# Side-chain swaps in a nanobody designed against a Tistrella acyl carrier protein

The target was an acyl carrier protein from Tistrella, or possibly one domain of it.

Target sequence: MTTTETWQRAISDWIVENYRRRHGGDPGPVDLDTDIIESRILDSLSIMNFVAFLEELVEREIDIAKIDIENMRTIRRIRDGVLGEVA

Starting nanobody sequence: QVKLEESGGGSVQTGGSLRLTCAASGRTSRTYAMGWFRQAPGKEREFVSGIRRRRGSTGYADSVKGRFTISRDNAKNTVDLQMNSLKPEDTAIYYCAAQTYVGSFAAESDYDYWGQGTQVTVSS

Backbone model:
Amino acid sequence: MTTTETWQRAISDWIVENYRRRHGGDPGPVDLDTDIIESRILDSLSIMNFVAFLEELVEREIDIAKIDIENMRTIRRIRDGVLGEVA
Amino acid sequence: QVKLEESGGGSVQTGGSLRLTCAASGRTSRTYAMGWFRQAPGKEREFVSGIRRRRGSTGYADSVKGRFTISRDNAKNTVDLQMNSLKPEDTAIYYCAAQTYVGSFAAESDYDYWGQGTQVTVSS
């Protein structure tokens, strides 16, 4: 198990917990390829907190203005496109 | 479970300083942020300051910026609030709080554990 795979679990856990706090209930399974934007599992009001979580996870600042929204759609794309160069 | 205990409250004159400490104990490994809130008599509890555990990034209410400084010591599991240039309107019960989830600093509902509070009184 790599550091990247550990981040996958942490990201999934955060997304599920955020959904529970915002909407109540469980969003269902969130795997690597679940489109968390199209499904509205991660809503627009939660994006800043999500970036703050990613910054805590990787212990560095993430410039949100440079994030391609297509790299936010799935955990796989977040892992590989937003976080990958740091891991 | 996480237990939070505030200390350092008391009375000072306008212009004075106090340092509050919040000690966290118990299962603190998933405490991702800590913050301070305050409540004056007859008023809603309001956000004062917050700090991220790992990065140490901070947030402040506009009313305290430049006067209050939040800091943390992860080895001791403590968070301090240095309060300078105190004013009578800073008089309140100050509460330490902790998030077990990375949420907004200012949202009370994003904090899962709360201390019992410590009184700060600033006289004219």

The site on the target comprised Trp14, Glu17, Asn18, Arg21, Arg22, Met48, Asn49, Ala52, Phe53, Glu55 and Glu56 in helices, together with Glu59, Arg60 and Glu61 in a loop.

Every structure and binding outcome here came from prediction, and nothing was measured. Each trial altered the parent, meaning the best design up to that point. Residues are numbered sequentially along each chain rather than by an antibody scheme.

## Trial 1: valine at 104

Valine in place of Ser104, in the binder's CDR3, produced a decline in predicted binding. Serine had formed a backbone hydrogen bond with target Asn49, whereas valine only grazed Asn49 and Arg22. Binder Val102 picked up a backbone bond to Asn49, but binder Arg55 lost its salt bridge to target Glu55. In this loop, the branched side chain apparently found little packing to offset the disturbance.

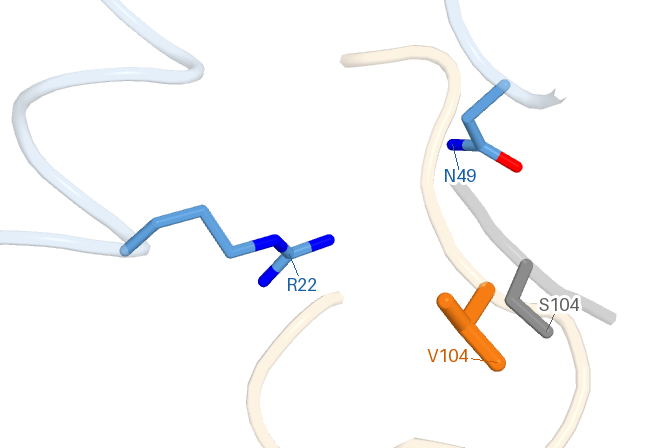
Valine in place of Ser104 beside target Arg22 and Asn49, with the old side chain gray, the new one orange and target residues blue. The close-ups each come from a single predicted structure, whose polar contacts are dashed; a bond that most other predictions lack is treated as absent in the text.

## Trial 2: leucine at 54 and isoleucine at 102

With leucine in place of Arg54 (CDR2) and isoleucine in place of Val102 (CDR3), predicted binding trailed the parent's by a wide margin. No reliable complex emerged. Arginine had paired with target Glu59, which uncharged leucine could not do, and valine had rested against target Ala52, Phe53 and Glu56. Either swap could have been responsible.

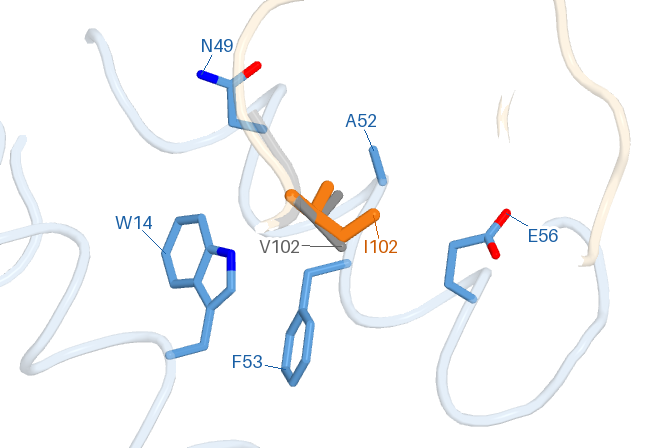
Isoleucine in place of Val102, with target Trp14, Asn49, Ala52, Phe53 and Glu56.

## Trial 3: proline at 102

Proline in place of Val102 made for a much worse binder in the model. Valine had combined its packing with a backbone hydrogen bond to target Trp14, while the variant could not be placed with confidence. Proline restricts the backbone and may have suited this version of CDR3 poorly, though no contacts were available to confirm that.

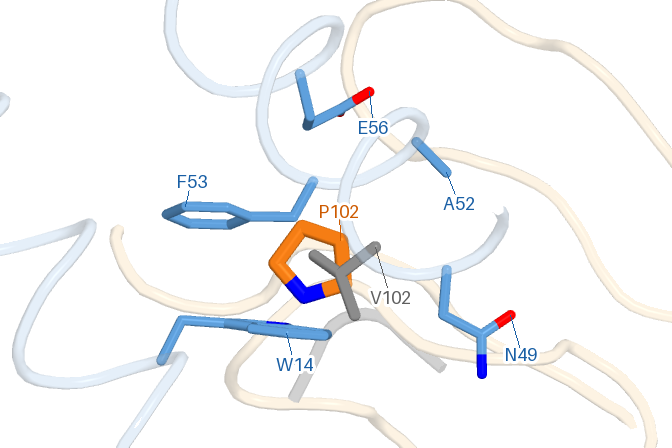
Proline in place of Val102, with target Trp14, Asn49, Ala52, Phe53 and Glu56.

## Trial 4: asparagine at 54

The computed outcome for asparagine in place of Arg54 was negative. Asparagine still made backbone hydrogen bonds with target Glu56, but the salt bridge to Glu59 and the packing against both glutamates disappeared. Binder Arg55 also stopped packing against Glu56. A short, neutral side chain seemed a poor match for this acidic patch.

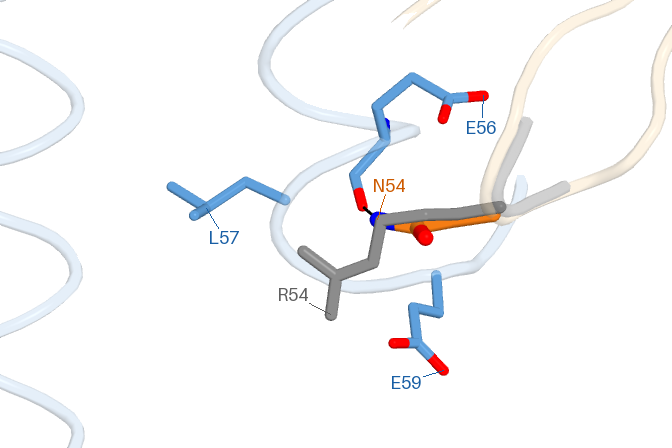
Asparagine in place of Arg54, with target Glu56, Leu57 and Glu59.

## Trial 5: lysine at 55 and histidine at 104

With lysine in place of Arg55 (CDR2) and histidine in place of Ser104, predicted binding was far weaker than the parent's, and the binder's placement was uncertain. Arginine had bridged to target Glu55 and lain along Glu56, Glu59, Arg60 and Glu61. Lysine kept the charge without the flat guanidinium group, while histidine added bulk near target Asn49. Their effects could not be separated.

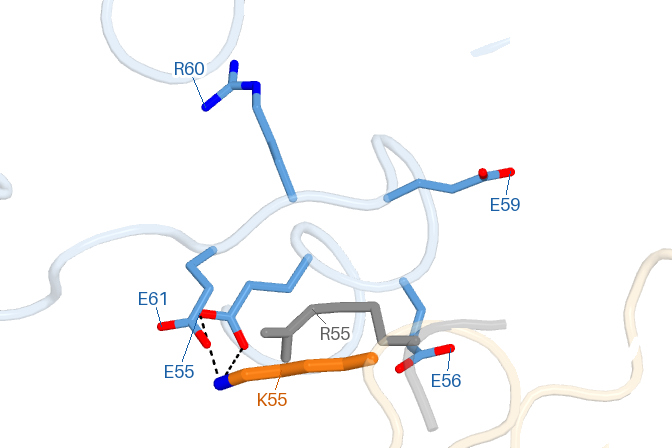
Lysine in place of Arg55, with target Glu55, Glu56, Glu59, Arg60 and Glu61.

## Trial 6: phenylalanine at 101

Phenylalanine in place of Tyr101, in CDR3, brought an improvement in predicted binding. Both rings lay against target Trp14, Glu17, Asn18 and Arg21, but only tyrosine hydrogen-bonded to Asn18. That bond was evidently dispensable, perhaps because it did not repay the cost of stripping water from the hydroxyl. This variant became the parent.

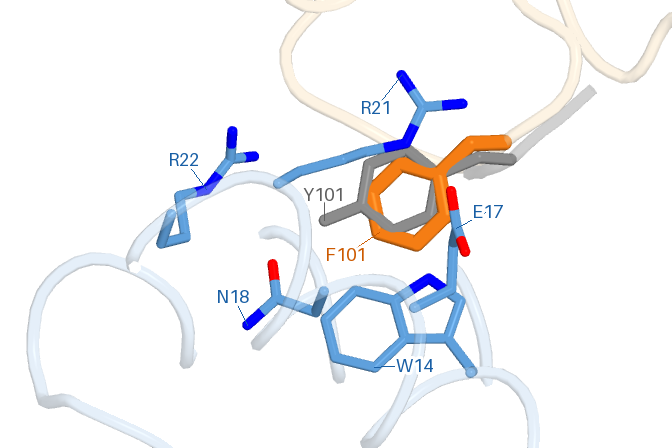
Phenylalanine in place of Tyr101, with target Trp14, Glu17, Asn18, Arg21 and Arg22.

## Trial 7: alanine at 103 and tyrosine at 112

Modelled binding with alanine in place of Gly103 and tyrosine in place of Asp112, both in CDR3, fell below the parent's. Alanine packed against target Asn49, which glycine had hardly reached. Tyrosine gave up the salt bridge to target Arg21 and made no lasting contact. Binder Arg52 and Arg55 gained salt bridges to target Glu56, while Arg54 and Arg55 lost backbone bonds to it. The missing charge at 112 was a plausible but unproven cause.

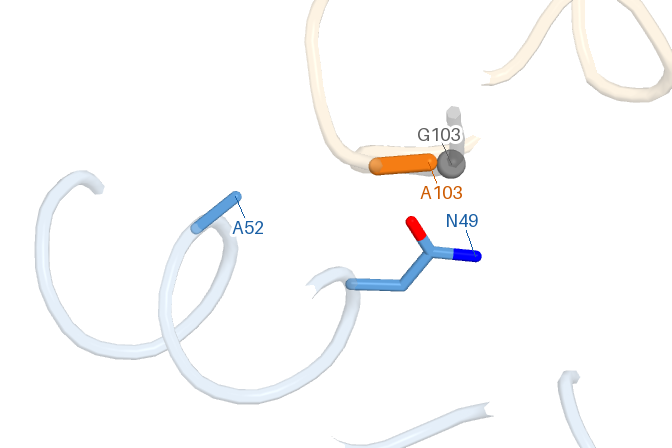
Alanine in place of Gly103, with target Asn49 and Ala52.

## Trial 8: threonine at 52 and 101

Threonine in place of both Arg52 (CDR2) and Phe101 made for a much poorer predicted binder, with no dependable binding geometry. Arginine had leaned on target Glu56, and phenylalanine had covered the surface around target Trp14. Threonine was probably too short for either role, but neither swap was tried alone.

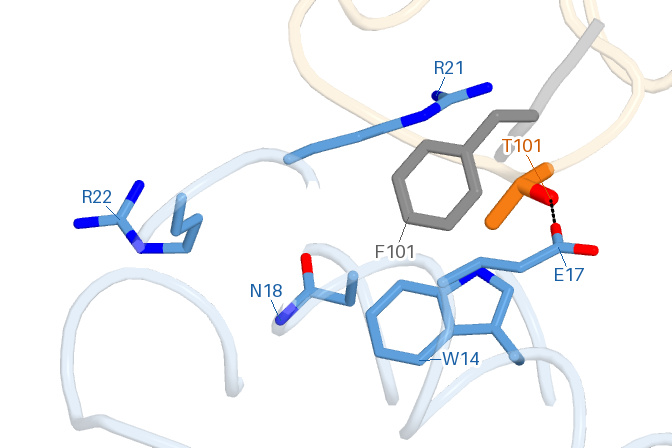
Threonine in place of Phe101, with target Trp14, Glu17, Asn18, Arg21 and Arg22.

## Trial 9: arginine at 103 and serine at 110

For arginine in place of Gly103 with serine in place of Asp110, both in CDR3, the computed outcome was strongly negative. The model settled on no clear complex. Glycine had sat at the edge of target Asn49, and aspartate had paired with target Arg22. Together the swaps added bulk and made the loop more positive near target arginines, which may have been unfavorable.

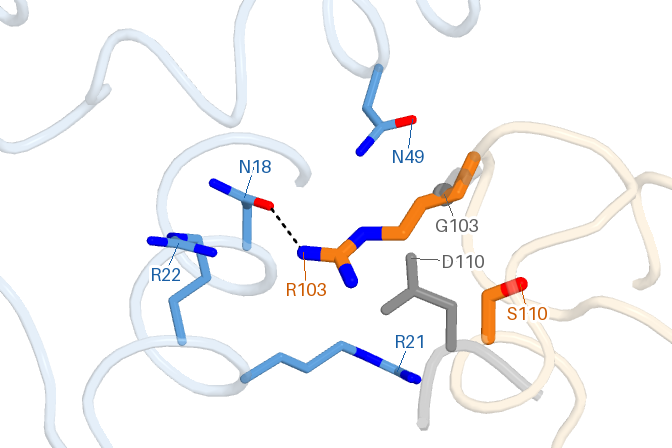
Arginine in place of Gly103 and serine in place of Asp110, with target Asn18, Arg21, Arg22 and Asn49.

## Trial 10: lysine at 54 and arginine at 101

With lysine in place of Arg54 and arginine in place of Phe101, expected binding was much weaker than the parent's, and no trustworthy arrangement was found. Lysine could in principle have kept the salt bridge to target Glu59. The other swap replaced a nonpolar ring with a positive charge beside target Arg21, making it the likelier culprit, although it was not isolated.

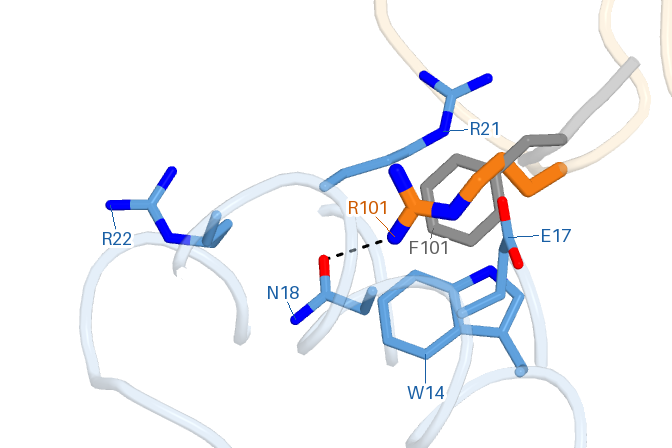
Arginine in place of Phe101, with target Trp14, Glu17, Asn18, Arg21 and Arg22.

## Trial 11: proline at 102 and valine at 104

Proline in place of Val102, together with valine in place of Ser104, improved predicted binding. Proline kept the backbone bond to target Trp14 and packed against Trp14 and Phe53, leaving Ala52 and Glu56. Valine retained the backbone bond to target Asn49 and added packing against Met48 and Asn49. In CDR2, Arg52 and Arg55 gained salt bridges to target Glu56 as the backbone bonds from Arg54 and Arg55 were lost.

Each swap had lowered predicted binding alone, when the binder still had Tyr101. Their benefit therefore seemed to depend on each other, on Phe101, or on both. The pair was carried forward.

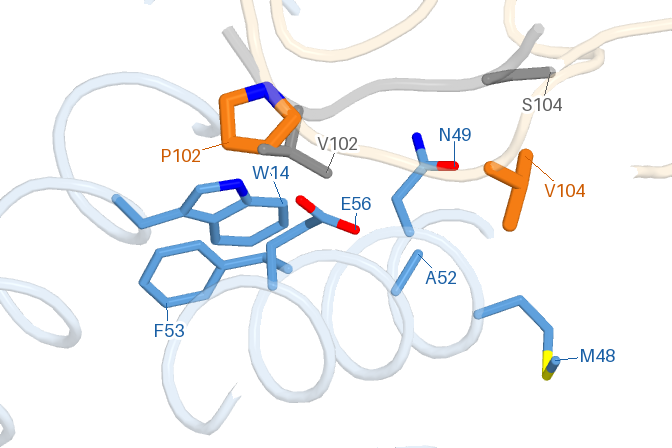
Proline in place of Val102 and valine in place of Ser104, with target Trp14, Met48, Asn49, Ala52, Phe53 and Glu56.

## Trial 12: tryptophan at 101 and tyrosine at 110

With tryptophan in place of Phe101 and tyrosine in place of Asp110, computed binding lagged far behind the parent's. Tryptophan still met target Trp14, Glu17 and Arg21, but no longer Asn18. Tyrosine exchanged the salt bridge to target Arg22 for packing against Trp14 and Asn49 and a hydrogen bond to Asn18. These new contacts apparently did not compensate for the lost charge pair, the altered ring fit, or both.

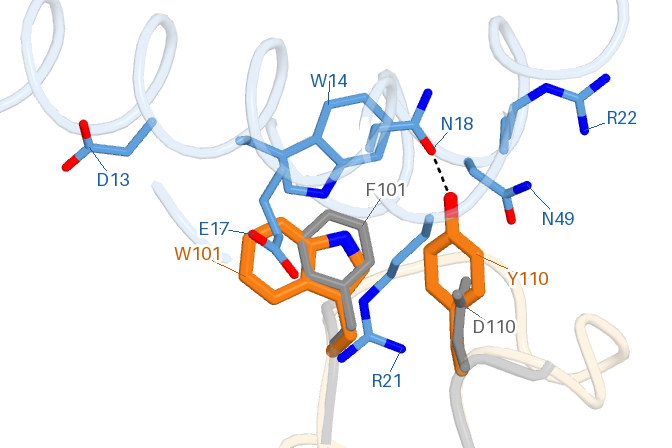
Tryptophan in place of Phe101 and tyrosine in place of Asp110, with target Asp13, Trp14, Glu17, Asn18, Arg21, Arg22 and Asn49.

## Trial 13: tyrosine at 101 and phenylalanine at 102

Tyrosine in place of Phe101 and phenylalanine in place of Pro102 made for a worse modelled binder. Tyrosine restored the hydrogen bond to target Asn18. Phenylalanine spread across target Asn49, Ala52, Phe53 and Glu56, but no longer packed against Trp14. Binder Tyr32 reached Phe53 and Arg54 regained its hold on Glu56. However, Val104 left target Met48, and Arg52 and Arg55 lost their salt bridges to Glu56, suggesting that the broader footprint displaced more useful contacts.

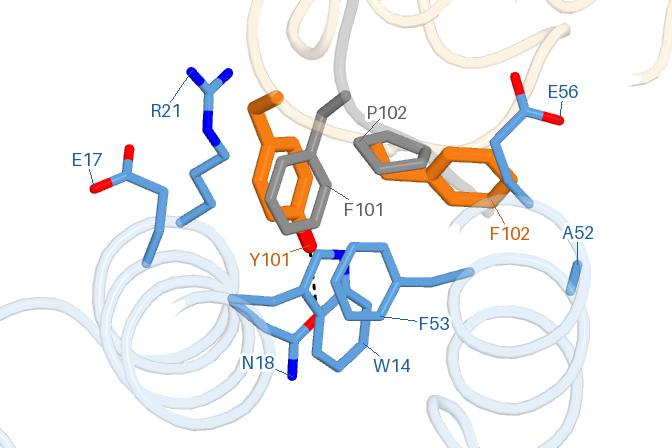
Tyrosine in place of Phe101 and phenylalanine in place of Pro102, with target Trp14, Glu17, Asn18, Arg21, Ala52, Phe53 and Glu56.

## Trial 14: glutamate at 109

The computed outcome for glutamate in place of Ser109, in CDR3, was essentially flat. The backbone bond to target Arg21 persisted, and a hydrogen bond to Arg22 gave way to packing. No salt bridge formed despite the opposite charges, which may explain the even exchange. The parent was retained.

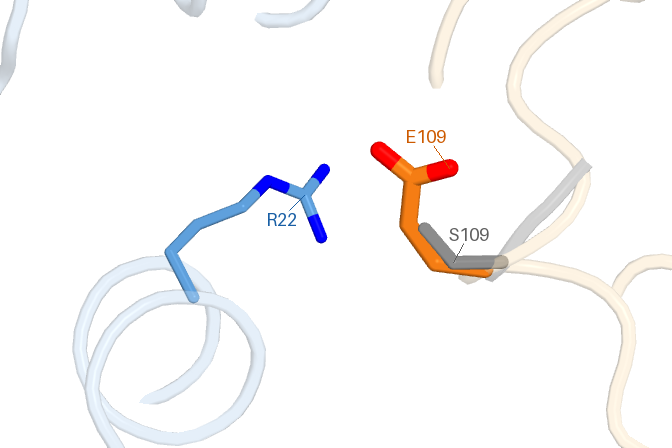
Glutamate in place of Ser109, with target Arg22.

## Trial 15: histidine at 101 and asparagine at 104

With histidine in place of Phe101 and asparagine in place of Val104, predicted binding was far below the parent's, and the complex was left unresolved. Both swaps put polar groups where nonpolar ones had packed, against target Trp14 and Met48 respectively. Poorer hydrophobic contact at either position might account for the drop.

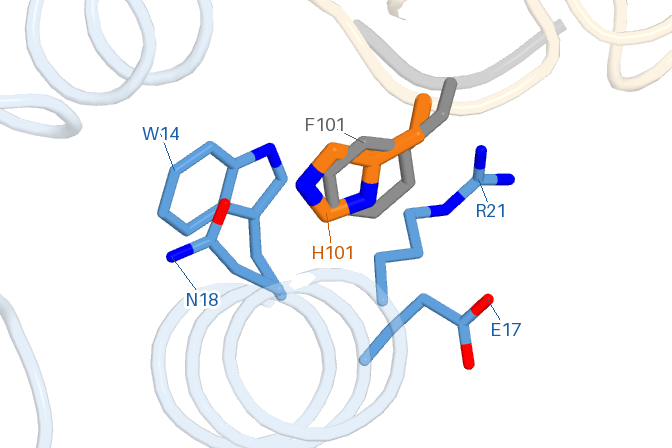
Histidine in place of Phe101, with target Trp14, Glu17, Asn18 and Arg21.

## Trial 16: arginine at 100 and valine at 112

Arginine in place of Thr100 and valine in place of Asp112, both in CDR3, caused a steep decline in predicted binding, with no credible placement on the target. Threonine had brushed target Arg21, and aspartate had formed a salt bridge with it. The pair may have turned attraction to that arginine into repulsion.

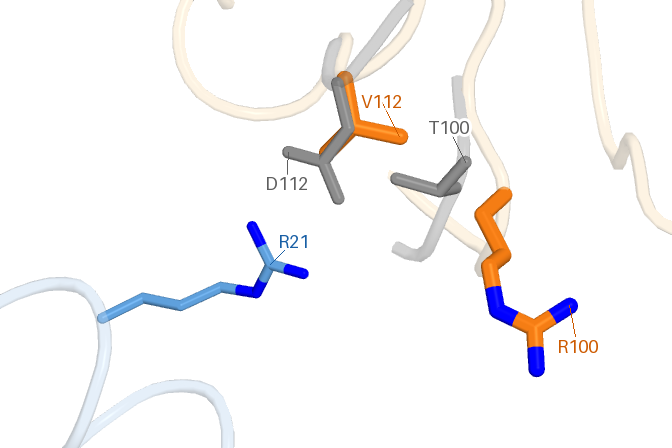
Arginine in place of Thr100 and valine in place of Asp112, laid onto the earlier design's pose, with target Arg21.

## Trial 17: alanine at 103 and glutamate at 109

Predicted binding with alanine in place of Gly103 and glutamate in place of Ser109 surpassed the parent's. Alanine turned a glancing contact with target Asn49 into packing. Glutamate lost serine's hydrogen bonds and only skimmed target Arg21 and Arg22. Binder Asp110 gained a salt bridge to Arg21, while Arg55 stopped packing against target Glu55. Because glutamate alone had been neutral on this parent, alanine probably supplied the gain, alone or in concert with it. Both swaps were kept.

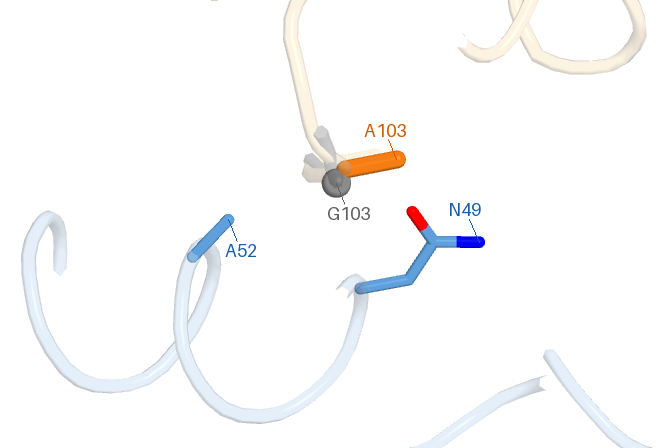
Alanine in place of Gly103, with target Asn49 and Ala52.

## The final design

The best design came from trial 17 and differed from the start by Phe101, Pro102, Ala103, Val104 and Glu109. Its predicted binding was far better than the starting design's, although confidence in the modelled interface was moderate.

Final sequence: QVKLEESGGGSVQTGGSLRLTCAASGRTSRTYAMGWFRQAPGKEREFVSGIRRRRGSTGYADSVKGRFTISRDNAKNTVDLQMNSLKPEDTAIYYCAAQTFPAVFAAEEDYDYWGQGTQVTVSS

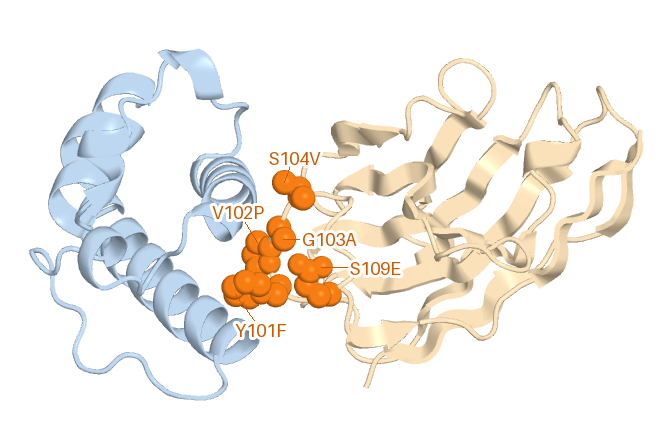
The whole final complex, with the target pale blue, the binder pale orange and side chains that differ from the start as orange spheres.

## What the target wanted from a binder

The predictions favored a largely nonpolar stretch of CDR3 between oppositely charged anchors. At binder position 101, they preferred phenylalanine against target Trp14, Glu17, Asn18 and Arg21. Compact side chains followed: Pro102 against target Trp14 and Phe53, Ala103 against Asn49, and Val104 against Met48 and Asn49. Proline and valine helped only when introduced together alongside Phe101.

On one flank, the predictions favored binder arginines at 52, 54 and 55, facing target Glu56 and Glu59. On the other, they favored aspartates at 110 and 112, facing target Arg21 and Arg22. Position 109 accepted serine or glutamate.

The models argued against removing those charged anchors, adding positive charge near the target's arginines, placing polar or larger side chains at 101, and putting bulky ones at 102 to 104. Most of these warnings rested on paired swaps, so they applied more firmly to the combinations than to any single residue.